The target is thioredoxin from Mycobacteriaceae, and the binder is a nanobody; residues in each are numbered sequentially along the chain shown.

Target sequence: MTTQDITAERFNETIINNEIVLVDFWASWCGPCRAFAPTFAASSEKHPDVVHAKVDTEAEQQLAAAADIRSIPTLMAFKKGKLVFNQAGALPPAALEELVQKVKEFDIDAAMAEQENGQPE

Starting nanobody sequence: QVQLVETGGGLVQAGGSLRLSCAASGNISNIDTMGWFRQAPGKQRELVAAIYSNGGTQYADSVKGRFTISRDNTKGSVYLQMNSLKPEDTAVYYCAALKRESGGYEEYYWGRGTQVTVSS

A model of the two together, with the target as the first chain:
């Protein structure tokens, strides 16, 4: 299983039930989105332990609005249900690979402990 | 900052034609793609037609052969010629643009919409 097209209905369960999830928010009329799709697909083949989800922002308009998507493509990464990366723009293959490695290495438990001691909104 | 203003909407009989125009103003450099979306009552917005800066086009299957999108890159204008109109084409039509930004992404811009009503 390579990339997964996900709907608003399945978005939260996908994020919660998988340790690492990357999300590509895209649309068909977006040139950079189409150019990024092969890079995202190749990453999904290389890292089957990381969920590579695609959200079509024109099909999932309420989800895109809730995620405040105002630019495409936008790439998000979640680890243990928490947003750890959110950036508009396609990544070159080497940069996407680096992102995956950084997410795998990220100590989300330590970061969440720091946030508990900080000043939450 | 890009502003989009639609004109040309109205009431038309089935089988008729209408031409929508959209003018972009403001910082219109690097507009890559312009297009038309429509939203009928109670339905989700859908892409009708898009045109890229290089002249390439994309159409919804429901309008192929009937609608033609065109673009004037120097004016930042996009047009939609709608022929052989049907009642199911009744919708608010929105002009939209994707502006390329540094960093490899495109930012959305939307017009306020123009109503098209096709009576049988």
């Amino acid at each position: 299983m390579t990339t997964q097209d996900i709907t608003a209905e399945r978005f939260n369960e996908t994020i919660i039930n998988n340790e690492i999830v990357l999300v590509d928010f895209w649309a068909s009329w977006c040139g950079p989105c189409r150019a990024f799709a092969p890079t995202f697909a190749a990453s999904s083949e290389k890292h089957p332990d990381v969920v590579h989800a695609k959200v079509d922002t024109e099909a999932e308009q309420q989800l895109a609005a809730a995620a405040d998507i105002r630019s495409i493509p936008t790439l998000m990464a979640f680890k243990k249900g928490k947003l750890v990366f959110n950036q508009a723009g396609a990544l070159p293959p080497a940069a996407l690979e680096e992102l995956v490695q950084k997410v795998k290495e990220f100590d989300i438990d330590a970061a969440m402990a720091e946030q508990e001691n900080g000043q939450p909104e | 900052q890009v502003q989009l203003v639609e004109t040309g909407g109205g009431l038309v009989q089935a089988g008729g034609s209408l031409r929508l125009s959209c003018a972009a103003s403001g910082n219109i450099s690097n507009i890559d793609t312009m297009g038309w979306f429509r939203q009928a009552p109670g339905k989700q917005r859908e892409l009708v037609a898009a045109i890229y800066s290089n002249g390439g086009t994309q159409y919804a299957d429901s309008v192929k052969g009937r609608f033609t999108i065109s673009r004037d890159n120097t004016k930042g204008s996009v047009y939609l010629q709608m022929n052989s109109l049907k009642p199911e084409d009744t919708a608010v039509y929105y002009c939209a643009a994707l502006k390329r930004e540094s960093g490899g992404y495109e930012e959305y811009y939307w017009g306020r919409g123009t109503q098209v009503t096709v009576s049988s």

Everything reported here, structures and outcomes alike, was computed by models and not measured at the bench.

The first round made two substitutions in the binder's third CDR loop (CDR3), R100S+E106N. Arg100 only grazed the target's Pro32, while Glu106 packed against Pro32 and paired backbone to backbone with the target's Ile72. Relative to the parent sequence, here the starting design, the predicted affinity of this binder for the target was lowered. The variant could not be placed reliably on the target, so no new contacts can be described. Both changes removed a charged side chain, but the pair does not show which one mattered.

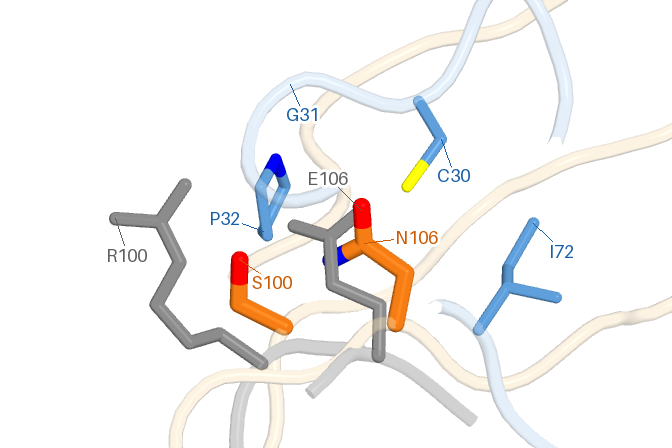
R100S+E106N, with the old side chains in gray, the new ones in orange and the target's Cys30, Gly31, Pro32 and Ile72 in blue. The close-ups each come from a single predicted structure, whose polar contacts are dashed; only those that persist from model to model count as bonds in the text.

The second round joined Q58K, in the second CDR loop (CDR2), to L98D in CDR3. Gln58 hydrogen-bonded to the target's Ser28, and Leu98 packed on the target's Trp29 and Cys30. Q58K+L98D vs. the parent sequence, predicted binding: a large advantage to the parent sequence. Again no trustworthy pose emerged. A likely contributor is the acidic Asp98, which would replace a greasy contact with a charge beside an aromatic ring, though Lys58 may share the blame.

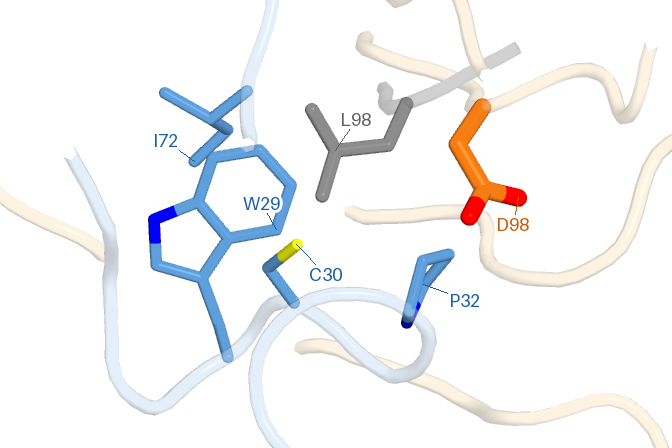
L98D, shown with the target's Trp29, Cys30, Pro32 and Ile72.

Next came E101K+Y108R, both in CDR3. Glu101 had no lasting contact with the target. Tyr108 packed on the target's Trp29 and Ile72, hydrogen-bonded to Thr57 and Glu58, and paired through its backbone with Arg70. For the binder carrying E101K+Y108R, the predicted association with the target was on par with the parent sequence. Lys101 still found no steady partner. Arg108 kept the packing and the bond to Thr57 and formed a salt bridge with the target's Glu58, but the backbone pairing with Arg70 was no longer seen. The new charge pairing may roughly have offset what was lost. The parent sequence stayed unchanged.

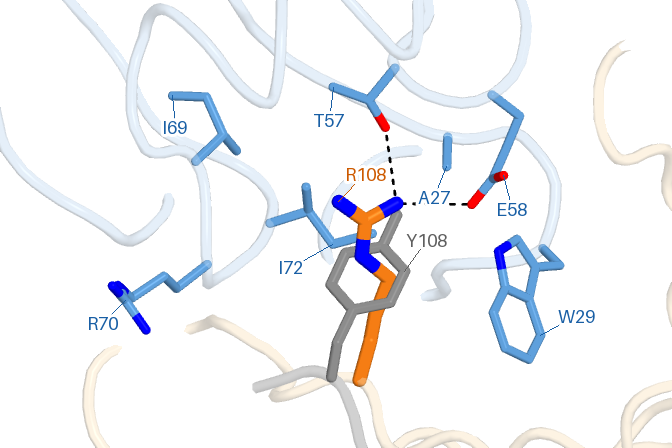
Y108R, shown with the target's Ala27, Trp29, Thr57, Glu58, Ile69, Arg70 and Ile72.

The following round tried D32I, in the first CDR loop (CDR1), with G104F in CDR3. Asp32 lightly touched the target's Pro32, and Gly104 paired backbone to backbone with the target's Ala90. Relative to the parent sequence, the predicted affinity was greatly lowered. The modelled complex was too uncertain to read contacts from. Phenylalanine is far larger than glycine and may have crowded this stretch, but D32I was not tested apart from it.

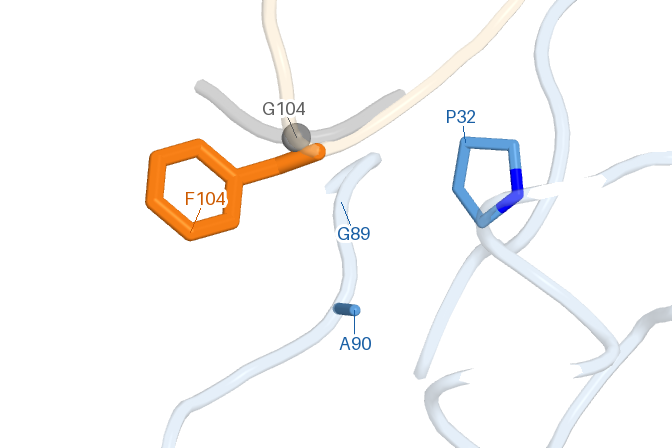
G104F, shown with the target's Pro32, Gly89 and Ala90.

Y52F+A96K then changed one residue in CDR2 and one in CDR3. Tyr52 brushed the target's Ser28, Trp29 and Arg34, and the small Ala96 packed on Trp29. Y52F+A96K vs. the parent sequence, predicted binding: a large advantage to the parent sequence. The variant's position on the target was left unresolved. Putting a long, charged lysine where a small nonpolar residue met Trp29 is the more drastic change, and perhaps the more costly.

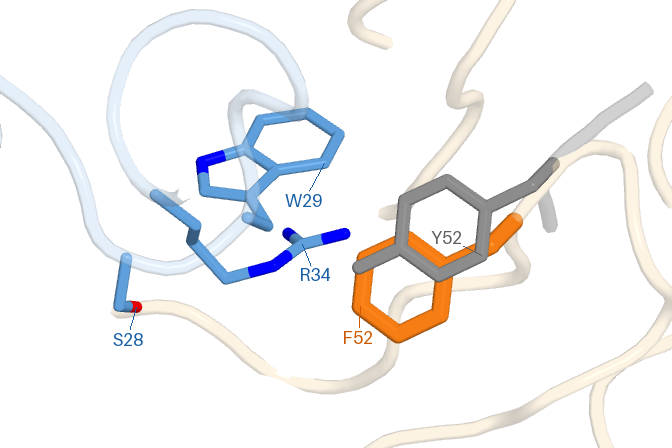
Y52F, shown with the target's Ser28, Trp29 and Arg34.

The next round returned to CDR3 with L98G+E106S. Leu98 packed on the target's Trp29 and Cys30; Glu106 packed on Pro32 and paired through its backbone with Ile72. For the binder carrying L98G+E106S, the predicted association with the target was disfavored relative to the parent sequence. No pose was clear enough to interpret. Glycine has no side chain to cover Trp29, which may explain part of the loss, but the two changes were not separated.

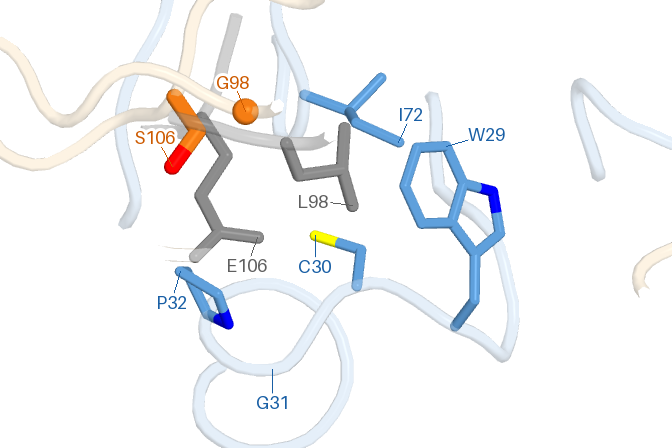
L98G+E106S, shown with the target's Trp29, Cys30, Gly31, Pro32 and Ile72.

R100K was tested alone. Arg100, in CDR3, made only a marginal contact with the target's Pro32. Relative to the parent sequence, the predicted affinity was neither raised nor lowered. Lys100 settled into no steady contact. Since the positive charge was kept and little contact was at stake, a neutral result is unsurprising. The substitution was not carried forward.

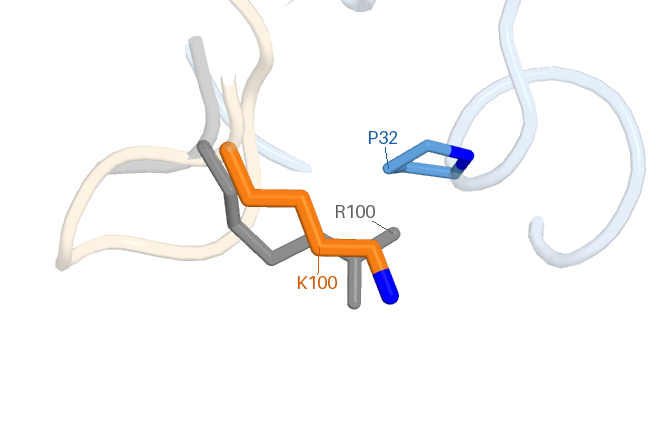
R100K, shown with the target's Pro32.

L98I was also a single substitution, replacing the CDR3 leucine that packed on the target's Trp29 and Cys30. L98I vs. the parent sequence, predicted binding: a large advantage to the parent sequence. The model could not settle on a pose. Isoleucine is as greasy as leucine and has the same number of atoms, so the difference probably lies in shape: its side chain branches closer to the backbone.

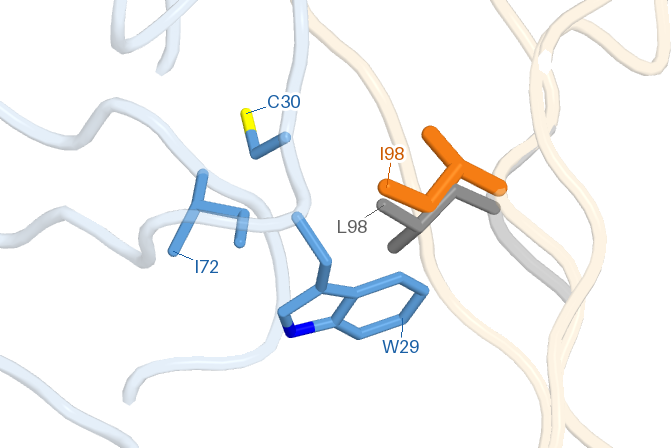
L98I, shown with the target's Trp29, Cys30 and Ile72.

Y105G+Y108R altered two CDR3 tyrosines. Tyr105 packed on the target's Ser71, Ala88 and Gly89. Tyr108 packed on Trp29 and Ile72, bonded to Thr57 and Glu58, and paired through its backbone with Arg70. For the binder carrying Y105G+Y108R, the predicted association with the target was favored over the parent sequence. Gly105 kept only slight contacts, while Arg108 again packed on Trp29 and Ile72, bonded to Thr57 and formed a salt bridge with Glu58. Glu106 gained a backbone hydrogen bond to Ser71, and Gly104 lost its pairing with Ala90. The salt bridge may help, but the gain belongs to the pair. Both substitutions were carried into the new parent sequence.

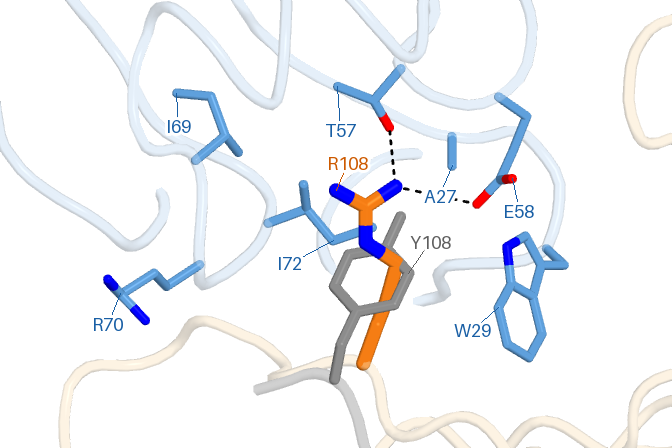
Y108R, shown with the target's Ala27, Trp29, Thr57, Glu58, Ile69, Arg70 and Ile72.

On this parent, T33H+G105R changed CDR1 and CDR3. Thr33 packed on the target's Trp29, and Gly105 lightly touched Ser71, Ile72 and Gly89. Relative to the parent sequence, the predicted affinity was greatly lowered. The variant's contacts could not be assigned with any confidence. Both replacements are much bulkier than the originals, so crowding is plausible at either position.

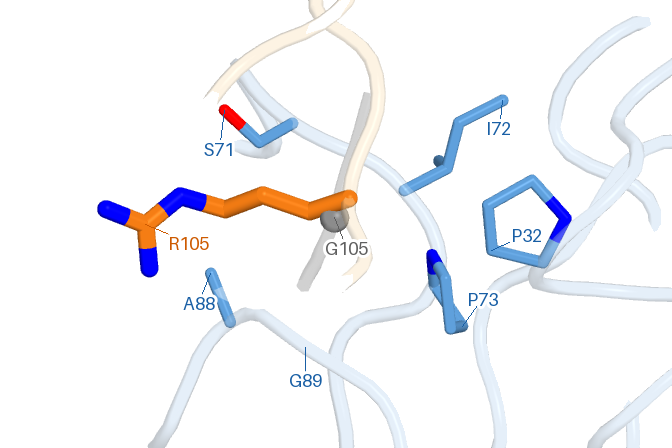
G105R, shown with the target's Pro32, Ser71, Ile72, Pro73, Ala88 and Gly89.

L98M+G104W followed, both in CDR3. Leu98 packed on the target's Trp29 and Cys30; Gly104 barely met Gly89 and Ala90. L98M+G104W vs. the parent sequence, predicted binding: a tie. Met98 held Trp29 and Cys30 and reached Ile72. Trp104 packed on Gln87, with its backbone bonded to Ser71 and paired with Gly89. Methionine is flexible and nonpolar, which may be why it could stand in for leucine. The added contacts brought no predicted gain, and the contacts alone do not explain why. Neither substitution was kept.

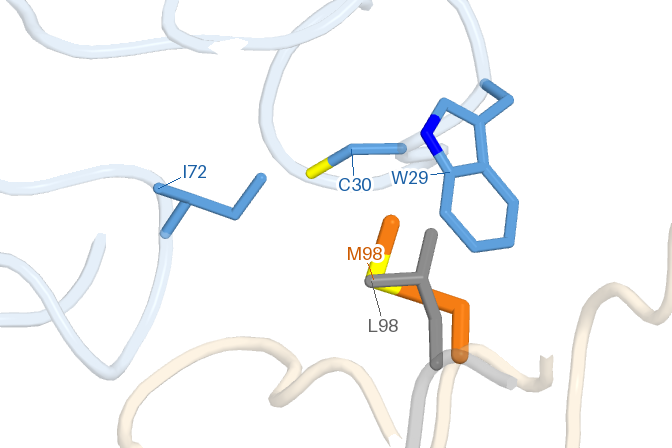
L98M, shown with the target's Trp29, Cys30 and Ile72.

L98G+R108M came next in CDR3. Leu98 covered the target's Trp29 and Cys30, while Arg108 packed on Trp29 and Ile72, bonded to Thr57 and formed the salt bridge with Glu58. For the binder carrying L98G+R108M, the predicted association with the target was disfavored relative to the parent sequence. Gly98 only skimmed Trp29. Met108 still packed on Trp29 and Ile72, but lost both polar links. Uncharged methionine cannot pair with Glu58, so each substitution removed something, and their shares are unknown.

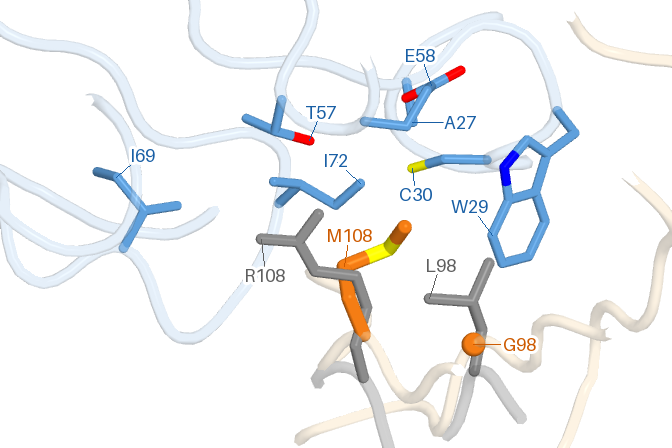
L98G+R108M, shown with the target's Ala27, Trp29, Cys30, Thr57, Glu58, Ile69 and Ile72.

Q58L+E106S paired CDR2 with CDR3. In this parent, Gln58 barely met the target's Ser28 and Trp29. Glu106 packed on Pro32, and its backbone bonded to Ser71 and paired with Ile72. Relative to the parent sequence, the predicted affinity was raised. Leu58 packed on Ser28 and Trp29; Ser106 kept only the backbone pairing with Ile72. Thr33 gained a hydrogen bond to the backbone of Trp29, and Tyr52 one to the backbone of Ser28. Nonpolar leucine probably suits the tryptophan surface better than glutamine, though the gain cannot be divided between the two. Both were carried forward.

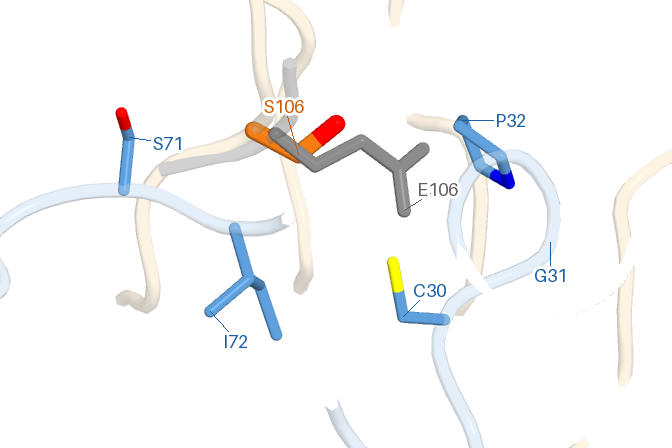
E106S, shown with the target's Cys30, Gly31, Pro32, Ser71 and Ile72.

D32I+G105Y then changed CDR1 and CDR3. Asp32 touched the target's Gly31 and Pro32 lightly, as Gly105 did Ser71, Ile72, Pro73, Ala88 and Gly89. D32I+G105Y vs. the parent sequence, predicted binding: a large advantage to the parent sequence. No dependable arrangement was found. D32I swaps a charged group for a greasy one, and G105Y restores bulk; either could be responsible.

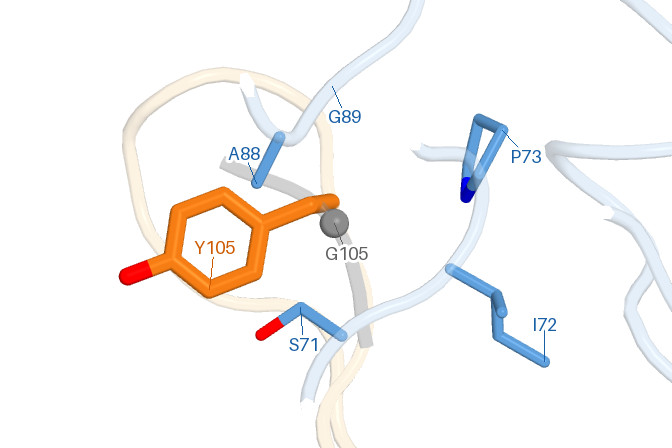
G105Y, shown with the target's Ser71, Ile72, Pro73, Ala88 and Gly89.

T33S was a single substitution in CDR1. Thr33 packed on the target's Trp29 and hydrogen-bonded to its backbone. For the binder carrying T33S, the predicted association with the target was favored over the parent sequence. Ser33 kept the hydrogen bond but not the packing, while neighboring Asp32 now packed on the target's Pro32. Serine retains the hydroxyl and drops a methyl group, which may ease the fit. T33S joined the parent sequence.

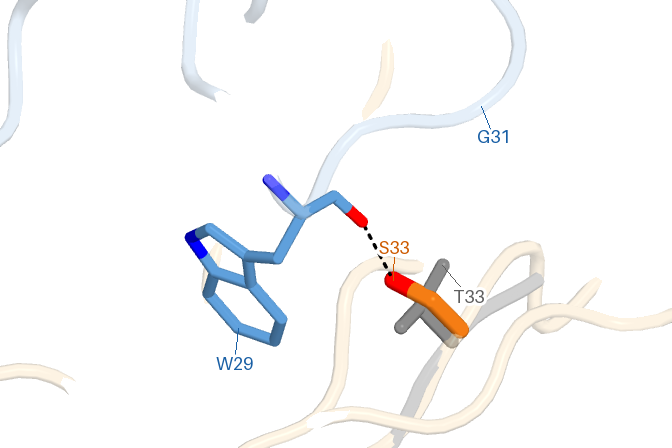
T33S, shown with the target's Trp29 and Gly31.

Y52F+L98T tested CDR2 and CDR3 together. Tyr52 now hydrogen-bonded to the backbone of the target's Ser28 and to Arg34, and packed on Trp29, Gly31 and Arg34. Leu98 packed on Trp29, Cys30 and Ile72. Relative to the parent sequence, the predicted affinity was lowered. Phe52 still packed on Trp29 and Arg34 but, lacking a hydroxyl, made neither hydrogen bond. Thr98 kept only Trp29. Both losses could contribute.

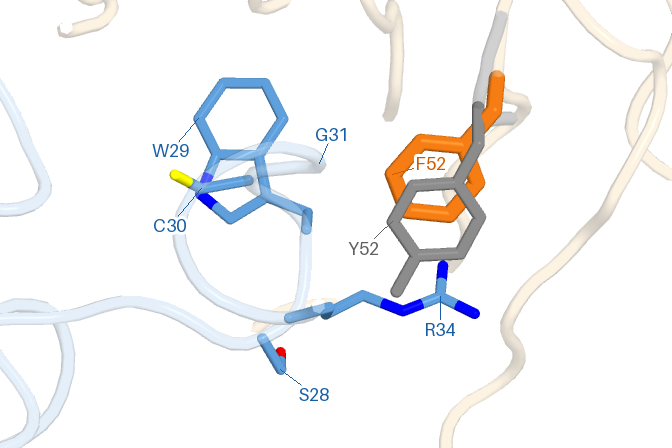
Y52F, shown with the target's Ser28, Trp29, Cys30, Gly31 and Arg34.

Y52Q+L98R revisited the same two positions, where Tyr52 and Leu98 made the contacts just described. Y52Q+L98R vs. the parent sequence, predicted binding: a large advantage to the parent sequence. The variant had no reliable pose. Gln52 gives up the aromatic ring, and Arg98 puts a charge where a nonpolar side chain had been; the round does not rank the two.

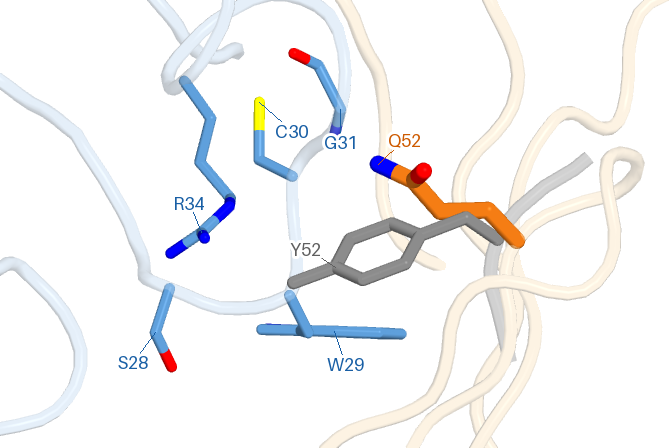
Y52Q, laid onto the earlier design's pose and shown with the target's Ser28, Trp29, Cys30, Gly31 and Arg34.

S33M changed CDR1 alone, at the serine whose side chain hydrogen-bonded to the backbone of the target's Trp29. For the binder carrying S33M, the predicted association with the target was strongly disfavored relative to the parent sequence. Its placement was too doubtful to describe. Methionine is larger than serine and has no hydroxyl to replace that bond, so either difference may matter.

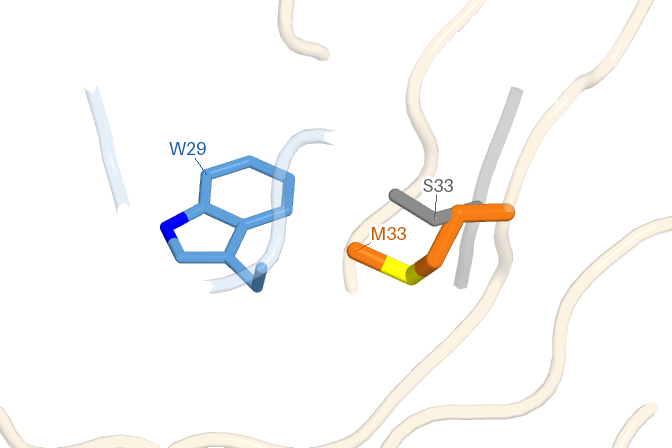
S33M, shown with the target's Trp29.

The overall best design was therefore the parent sequence carrying T33S+Q58L+Y105G+E106S+Y108R, predicted to bind far better than the starting nanobody.

Final nanobody sequence: QVQLVETGGGLVQAGGSLRLSCAASGNISNIDSMGWFRQAPGKQRELVAAIYSNGGTLYADSVKGRFTISRDNTKGSVYLQMNSLKPEDTAVYYCAALKRESGGGSERYWGRGTQVTVSS

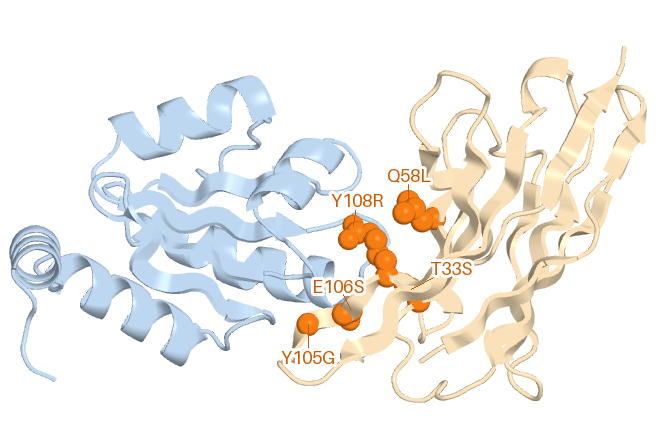
The whole final complex, with the target in pale blue, the binder in pale orange and the side chains that differ from the start as orange spheres.

The predictions favor a binder built around the target's Trp29, the exposed tryptophan of thioredoxin's Trp-Cys-Gly-Pro-Cys active-site motif. Position 98 of the binder needs a flexible, nonpolar side chain: leucine served best, methionine was tolerated beside G104W, and isoleucine alone was heavily disfavored. Glycine, threonine, aspartate and arginine there appeared only in losing pairs. Position 33 wants a small residue with a hydroxyl, serine over threonine, and not methionine. Leucine at 58 and alanine at 96 add nonpolar cover, and lysine at either is a poor bet, though each was tried only in a pair. Tyrosine at 52 offers both a ring and hydrogen bonds.

At the edge of the site, the target's Glu58 favors a positive partner, and Arg108 supplies one, as does Arg45 in the final model. Position 105 seems best left as glycine, since arginine and tyrosine both came in failed pairs. Serine is acceptable at 106 alongside Leu58, where the backbone pairing with the target's Ile72 remains. Asp32 is worth keeping, as isoleucine there featured in two heavily disfavored pairs. What to avoid, above all, is charge or a poorly shaped side chain against Trp29, and bulk at position 33.